# Fitting a nanobody to a haloacid dehalogenase-like hydrolase

Our target was a haloacid dehalogenase-like hydrolase from Rubrobacteraceae, possibly a single domain of the full protein.

Here is its sequence: MNVFFDIQGTLVCGGRARPHVREVFETLTREGHRVYLWSSGGRAYANSAAALLGVEDLVLECFSKSSYLPVSVDFVVDDYPDLVAMHGGHTVPFFDGDPEDDGLLAALDAVRKAAANGYSPDG

And here is the starting nanobody: EVQLVESGGGLVQPGGSLTLSCAASGFTVSDAIVAWYRQAPGKKRELVAYIVLDGVTSYMKSVKGRFTISRDNAKNSVYLQMNSLRAEDTAVYYCAARGFGSPDRYWGQGTLVTVSS

Backbone model:
């Protein structure tokens, strides 16, 4: 699946990375998924975040949040539940900087469950 | 204080068009994710369209190609142009805003759209 991650509130808070970002992206890639970032802050912000997180080698491309992307949006990981409902995926709690946060491990499990159940995007 | 005021709702025949407006105050619309939601009787409120900080737009599948969200920064307003309206588009339409990196959302009061022959 093409798995899209939001950044602010999902992967970072105030410059602090959510625990397990690289581990989850490596695992998703190893399991045959394609990892993308997208942001309401735009493509340039998303590219900078990939560099800050040390995951540029695992992210295929960064986008602004658009309906008109050149790749299908198969699964969204986002803290904004209504965007997740619109696109399909998994809602994580808004990341508040807790170093014990396991929200991305839960997102990985949700992707695995969707893949096992033959999850497909509409459209 | 943050306020969102919707207007432009009304009765329209199937195949018709309507423009909704959302006038914002207390924040700059280009600093926020601004969205239109709708809620039909007996249904969950659903996200219809949104416009993000750089002006990029996104739509739910059933309205893509018929509805256009747009932003006018000079008027601090967001619009929803609804074309080729169908009976299933009948709902109360809400404007909502969320600041970038914020979990908090602000809601308007809603404007009723009725699509009926």
């Amino acid at each position: 699946m093409n798995v899209f991650f939001d950044i602010q509130g999902t992967l970072v808070c105030g410059g602090r990375a959510r625990p397990h970002v690289r581990e989850v992206f490596e695992t998703l890639t190893r399991e045959g998924h394609r990892v993308y970032l997208w942001s309401s802050g735009g493509r340039a912000y998303a590219n900078s975040a990939a560099a800050l997180l040390g995951v540029e080698d695992l992210v295929l491309e960064c986008f602004s949040k658009s309906s008109y992307l050149p790749v299908s949006v198969d699964f969204v990981v986002d803290d904004y539940p209504d965007l997740v409902a619109m696109h399909g995926g998994h809602t994580v709690p808004f990341f508040d900087g807790d170093p014990e946060d396991d929200g991305l491990l839960a997102a990985l499990d949700a992707v695995r469950k969707a893949a096992a159940n033959g999850y497909s995007p509409d459209g | 204080e943050v306020q969102l005021v919707e207007s432009g709702g009304g009765l329209v025949q199937p195949g018709g068009s309507l423009t909704l407006s959302c006038a914002a105050s207390g924040f700059t619309v280009s600093d926020a994710i601004v969205a239109w939601y709708r809620q039909a009787p007996g249904k969950k409120r659903e996200l219809v369209a949104y416009i993000v900080l750089d002006g990029v737009t996104s739509y739910m599948k059933s309205v893509k190609g018929r509805f256009t969200i747009s932003r006018d920064n000079a008027k601090n307003s967001v619009y929803l142009q609804m074309n080729s309206l169908r009976a299933e588009d009948t709902a109360v339409y809400y404007c909502a805003a969320r600041g970038f990196g914020s979990p908090d959302r602000y809601w308007g009061q809603g404007t009723l759209v009725t699509v009926s022959s």

The site consisted largely of loops. On the target, S40 and G41 offered a small turn, S64 through Y68 a mostly polar stretch, and D79, Y80 and D82 an acidic and aromatic patch. The helical residues L83, M86 and H87 added a greasier surface. Numbering runs sequentially along each chain, without an antibody scheme.

The nanobody met this site with its three binding loops, CDR1, CDR2 and CDR3, and part of its framework. All structures and binding effects were computed from models, not measured. Each candidate was made from, and compared with, the best design up to that point, which I'll call the parent sequence.

## 1. V56S

Let's begin in CDR2, where V56S was predicted to be very helpful. Valine had rested against the target's S64 and S66, whereas serine formed a hydrogen bond to S64. A small hydroxyl side chain plausibly suited this polar stretch better. Other contacts shifted too, including the loss of a salt bridge from binder R98 to target D79, so the new bond may not be the whole explanation. The edit was carried forward.

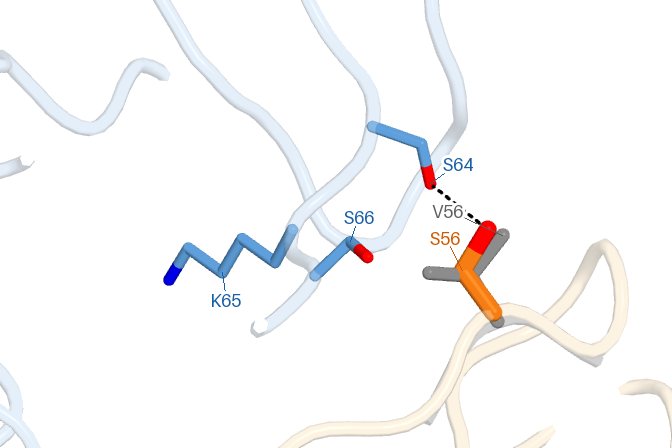
V56S beside target S64, K65 and S66, with the old side chain in gray, the new one in orange and target residues in blue. Dashes in these pictures mark polar contacts in a single prediction; the text counts only contacts that most of the models share.

## 2. I33L

In CDR1, I33L was predicted to be helpful. Isoleucine had touched target S40, while leucine, the same size but branched farther from the backbone, reached target Y80. Binder R98 regained its salt bridge and L53 its packing against target S40, although binder F100 lost touch with that serine. The gain probably came from shape, and L33 joined the parent sequence.

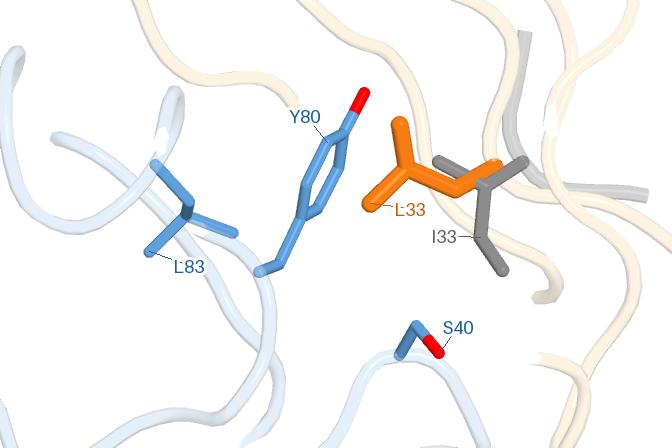
I33L with target S40, Y80 and L83.

## 3. Y50T

Back in CDR2, the prediction for Y50T was that it would be very harmful. Tyrosine had lain against the target's K65, L83 and M86 and hydrogen-bonded to H87. Threonine held no lasting contact. It also carries a hydroxyl, but apparently lacked the ring's reach and surface.

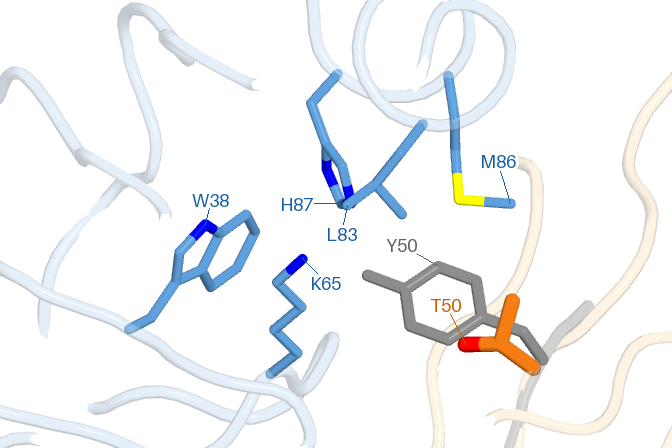
Y50T among target W38, K65, L83, M86 and H87.

## 4. V52Y

Two residues along, V52Y was predicted to be strongly harmful. Valine had sat against target S40, but with tyrosine the nanobody could not be placed reliably. That left no new contacts to interpret, though the ring may have been too large for the space.

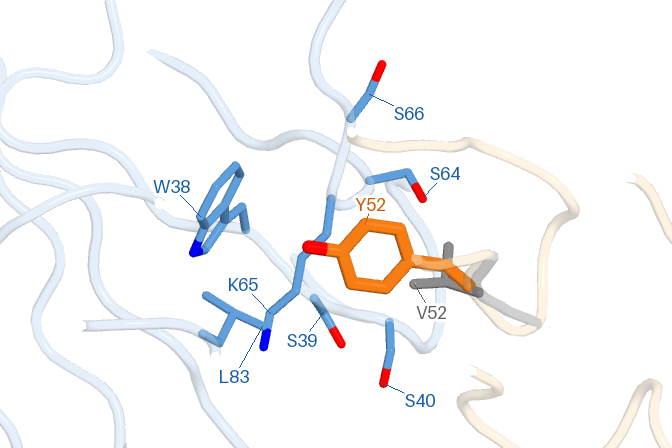
V52Y laid onto the parent sequence's pose, near target S39, S40, S64 and K65.

## 5. Y50G

Y50G removed a CDR2 side chain altogether and was predicted to be very harmful. The binding arrangement became uncertain. Glycine had nothing to replace tyrosine's packing or its bond to target H87, and may also have loosened the backbone.

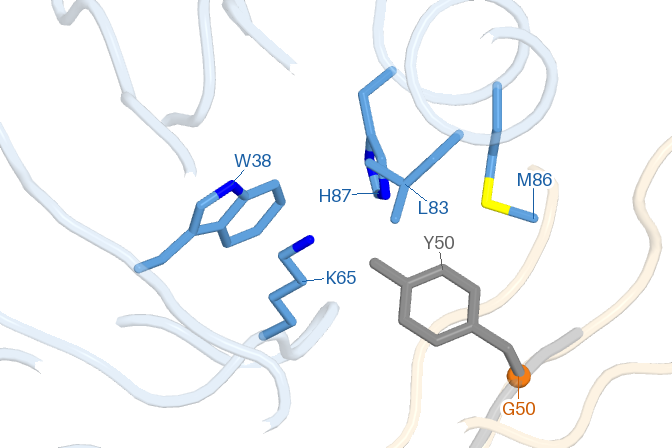
Y50G superimposed on the parent sequence's pose, with target K65, L83, M86 and H87.

## 6. F100N and G101I

Turning to CDR3, the combination of F100N and G101I was predicted to be harmful. Phenylalanine had packed against the target's Q8, G41 and Y45, while asparagine only grazed Q8 and S40. Isoleucine, like the glycine before it, scarcely reached target Q8 and F94. Lost hydrophobic packing at position 100 seemed the likelier cause, but the edits were not separated.

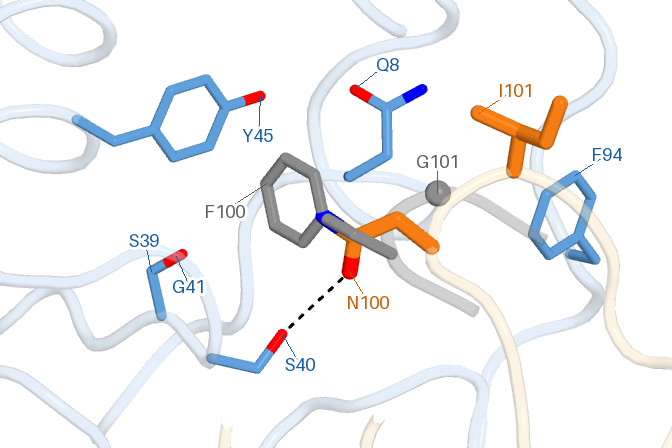
F100N and G101I near target Q8, S40, G41, Y45 and F94.

## 7. L53Q and G101P

This candidate paired L53Q in CDR2 with G101P in CDR3, and was predicted to be severely harmful. Glutamine kept leucine's backbone hydrogen bond and packing with target S40, and even added G41. Proline brushed target F94, much as glycine had. These contacts did not explain the decline. Proline might have constrained CDR3, but neither edit could be blamed alone.

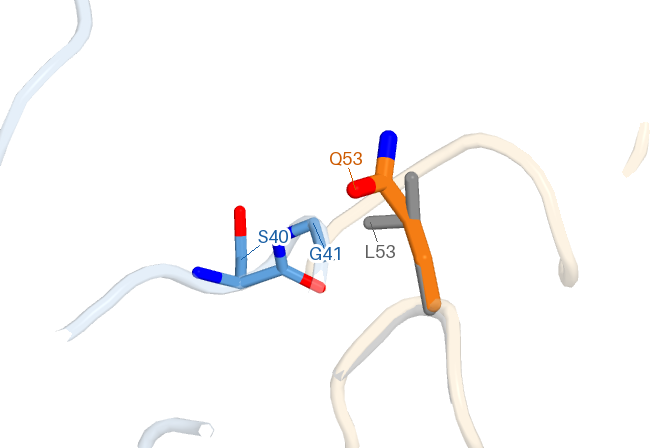
L53Q beside target S40 and G41.

## 8. Y59F

Y59F, at the end of CDR2, was predicted to be harmless, with no real gain either. Both residues leaned on target Y68 and bonded through their backbone to target S67, suggesting that the tyrosine hydroxyl contributed little. The parent sequence kept Y59.

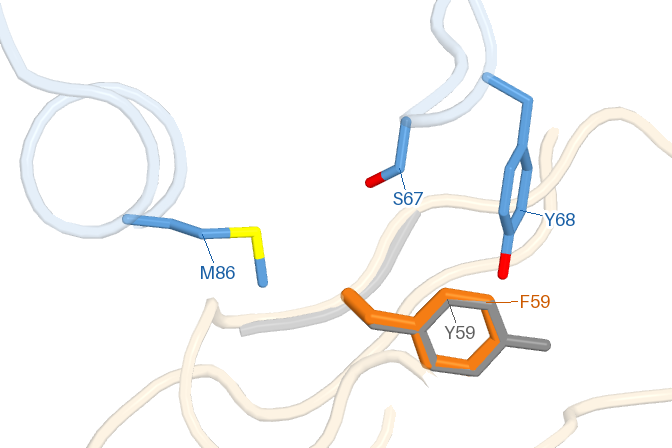
Y59F with target S67, Y68 and M86.

## 9. G101V and P103E

Together, the CDR3 edits G101V and P103E were predicted to be harmless, leaving things about level. Valine made firmer contact with target Q8 than glycine had, and glutamate took over proline's contact with target F94. This part of the loop seemed tolerant, although opposing effects could have cancelled. Neither edit was kept.

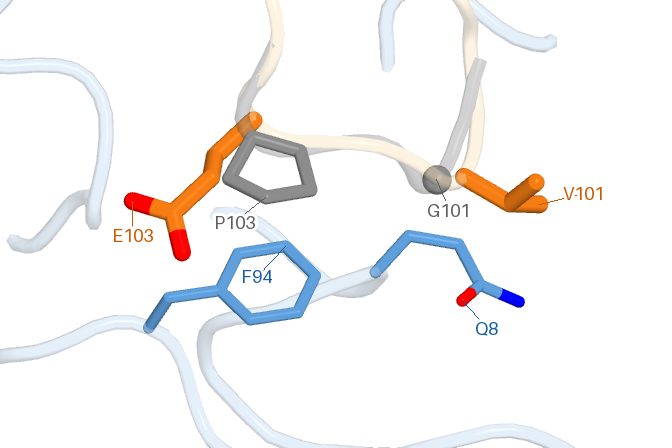
G101V and P103E with target Q8 and F94.

## 10. S58I

In CDR2, S58I was predicted to be very harmful. Serine had touched target S66 and hydrogen-bonded to the backbone of S67. Isoleucine gave up that bond and spread across the target's K65, S66, L83 and M86.

Now, notice the neighbours. Binder Y50 lost its packing against K65 and M86, and binder L33 shifted from target Y80 to S40. The larger side chain probably intruded on Y50's space, gaining its own contacts at the expense of more useful ones.

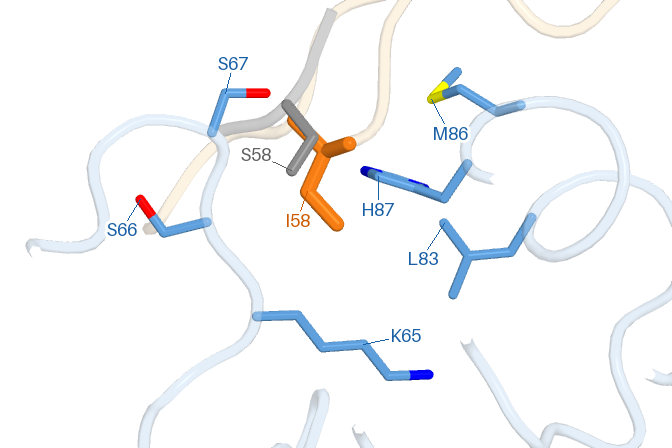
S58I among target K65, S66, S67, L83 and M86.

## 11. S56G

The CDR2 edit S56G was predicted to be harmful. Serine's hydrogen bond to target S64 disappeared, and glycine only skimmed S64 and K65. Binder T57 gained a backbone bond to target S66, apparently too little compensation. That supported a role for the hydroxyl at position 56 beyond serine simply being small.

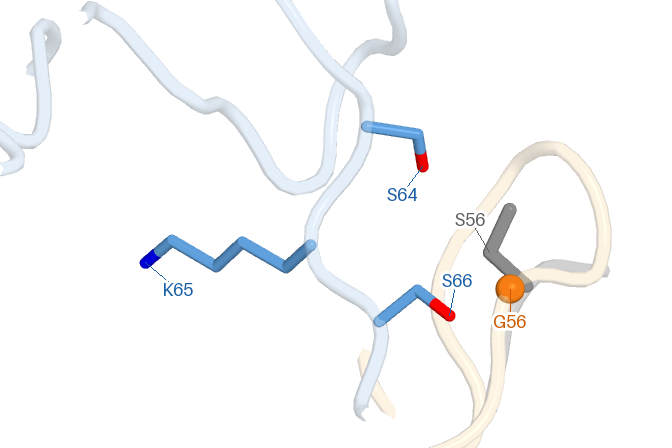
S56G beside target S64, K65 and S66.

## 12. V52D and F100L

V52D in CDR2 came with F100L in CDR3, a pairing predicted to be strongly harmful. The old residues had contacted target S40 and the patch around target Y45, respectively, but the candidate yielded no dependable arrangement. Burying a charge in valine's place could have been costly, though leucine's share remained unknown.

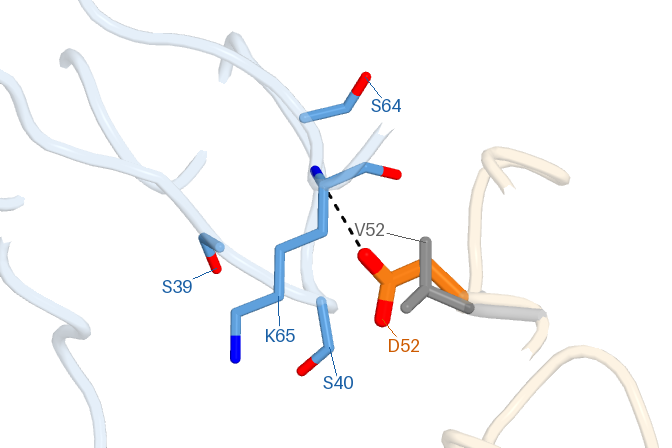
V52D with target S39, S40, S64 and K65.

## 13. S56G and S102G

When S56G was combined with the CDR3 edit S102G, the result was predicted to be very harmful. The bond to target S64 was again missing, while position 102 hardly met target F94 before or after. The drop exceeded that for S56G alone, which the contacts did not explain. Perhaps another glycine made CDR3 too flexible.

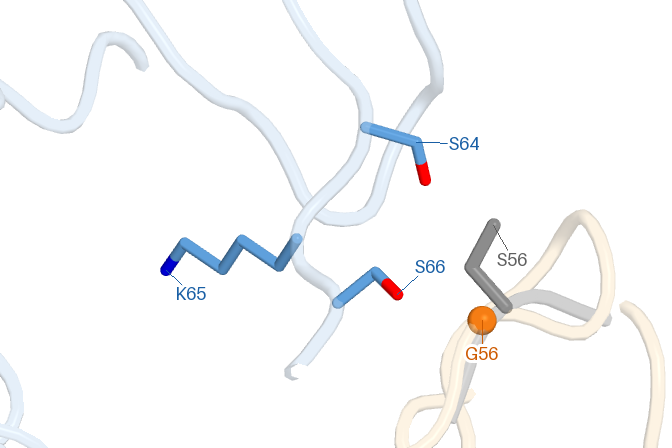
S56G in this candidate, near target S64, K65 and S66.

## 14. V52H

V52H, in CDR2, was predicted to be severely harmful. Where valine had fitted against target S40, histidine left the nanobody's placement unresolved. Taken with tyrosine and, less cleanly, aspartate, this suggested a position suited to a compact, nonpolar side chain.

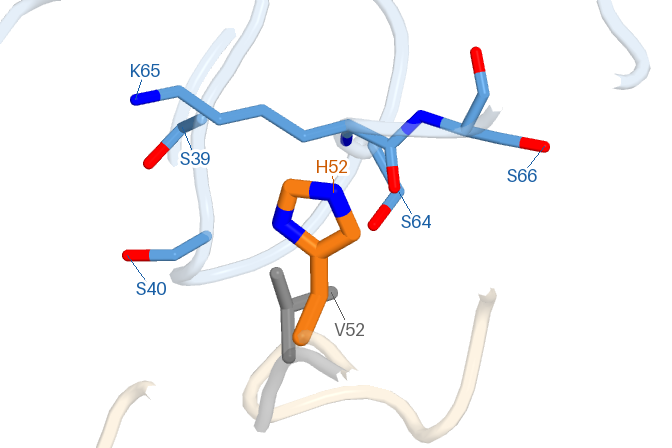
V52H laid onto the parent sequence's pose, beside target S39, S40, S64, K65 and S66.

## 15. F100M

In CDR3, F100M was predicted to be harmless, making little difference. Methionine covered the same target residues as phenylalanine, namely Q8, G41 and Y45. A sizeable hydrophobic side chain therefore seemed sufficient, even without a ring. The parent sequence retained F100.

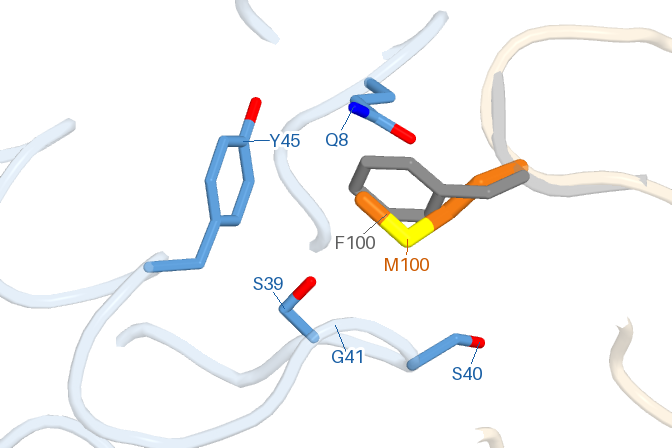
F100M with target Q8, G41 and Y45.

## 16. S58A and G101Y

S58A in CDR2 and G101Y in CDR3 were jointly predicted to be helpful. Alanine lost serine's hydrogen bond but nestled against target S66 and S67, and binder T57 gained a backbone bond to S66. Tyrosine packed against target Q8, which glycine had only grazed. Either edit, or both, could have supplied the benefit, and both entered the parent sequence.

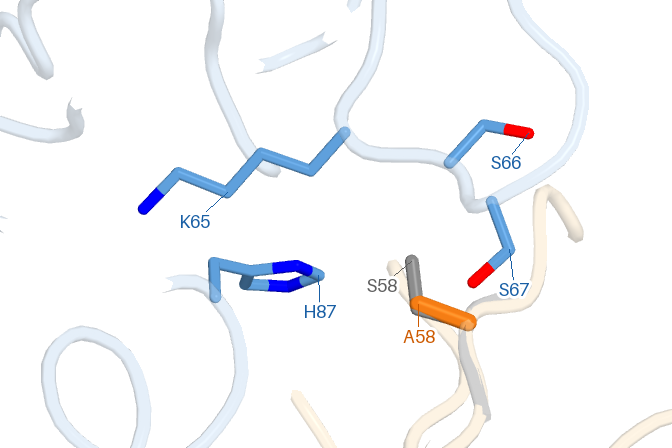
S58A near target K65, S66, S67 and H87.

## 17. Y50I

On that background, the CDR2 edit Y50I was predicted to be very harmful. Tyrosine had engaged the target's K65, L83, M86 and H87, whereas isoleucine only just reached L83. The bond from binder T57 to target S66 also went. Hydrophobic character alone apparently could not replace a long ring tipped with a hydroxyl.

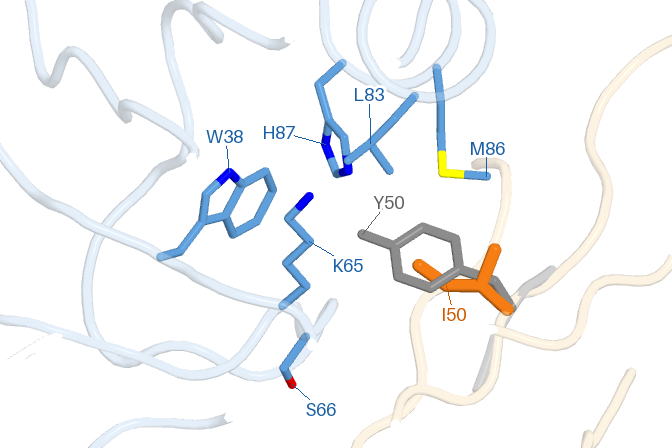
Y50I among target K65, S66, L83, M86 and H87.

## What the predictions favored

The best design overall carried I33L, V56S, S58A and G101Y. It was predicted to bind far better than the start, with a confidently modelled interface.

Here is its sequence: EVQLVESGGGLVQPGGSLTLSCAASGFTVSDALVAWYRQAPGKKRELVAYIVLDGSTAYMKSVKGRFTISRDNAKNSVYLQMNSLRAEDTAVYYCAARGFYSPDRYWGQGTLVTVSS

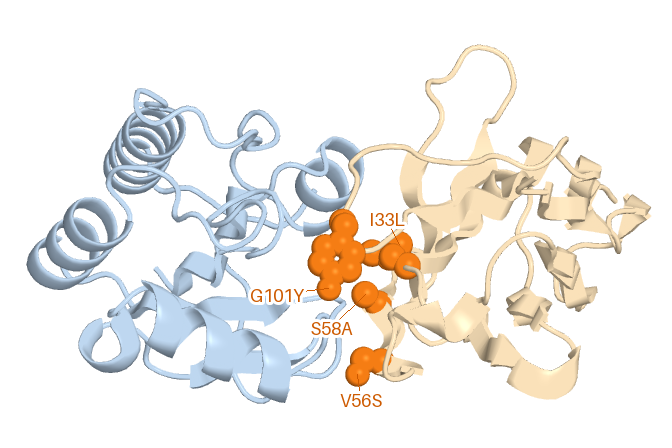
The whole final complex, with the target in pale blue, the binder in pale orange and side chains that differ from the start as orange spheres.

So what did this target want from a binder? Above all, the predictions favored a closely fitted CDR2. That meant tyrosine at 50, spanning target K65 and the helical patch, compact valine at 52 against target S40, and serine at 56 bonding to target S64. Position 58 did best when small, amid backbone bonds from binder T57 and Y59 to the target's serine-rich stretch. Either tyrosine or phenylalanine served at 59.

Beyond CDR2, they favored leucine at 33 against target Y80, and phenylalanine or methionine at 100. Tyrosine at 101 reached target Q8, though its benefit was seen only alongside alanine at 58. Binder Y37, R98 and R105 met the acidic patch with hydrogen bonds and salt bridges, but were never varied, so their importance went untested.

The predictions argued against shortening 50, putting a ring or probably a charge at 52, crowding 58, or removing the hydroxyl at 56. With less certainty, because the edits came in pairs, they also disfavored glutamine at 53, a small polar residue at 100, proline at 101 and glycine at 102.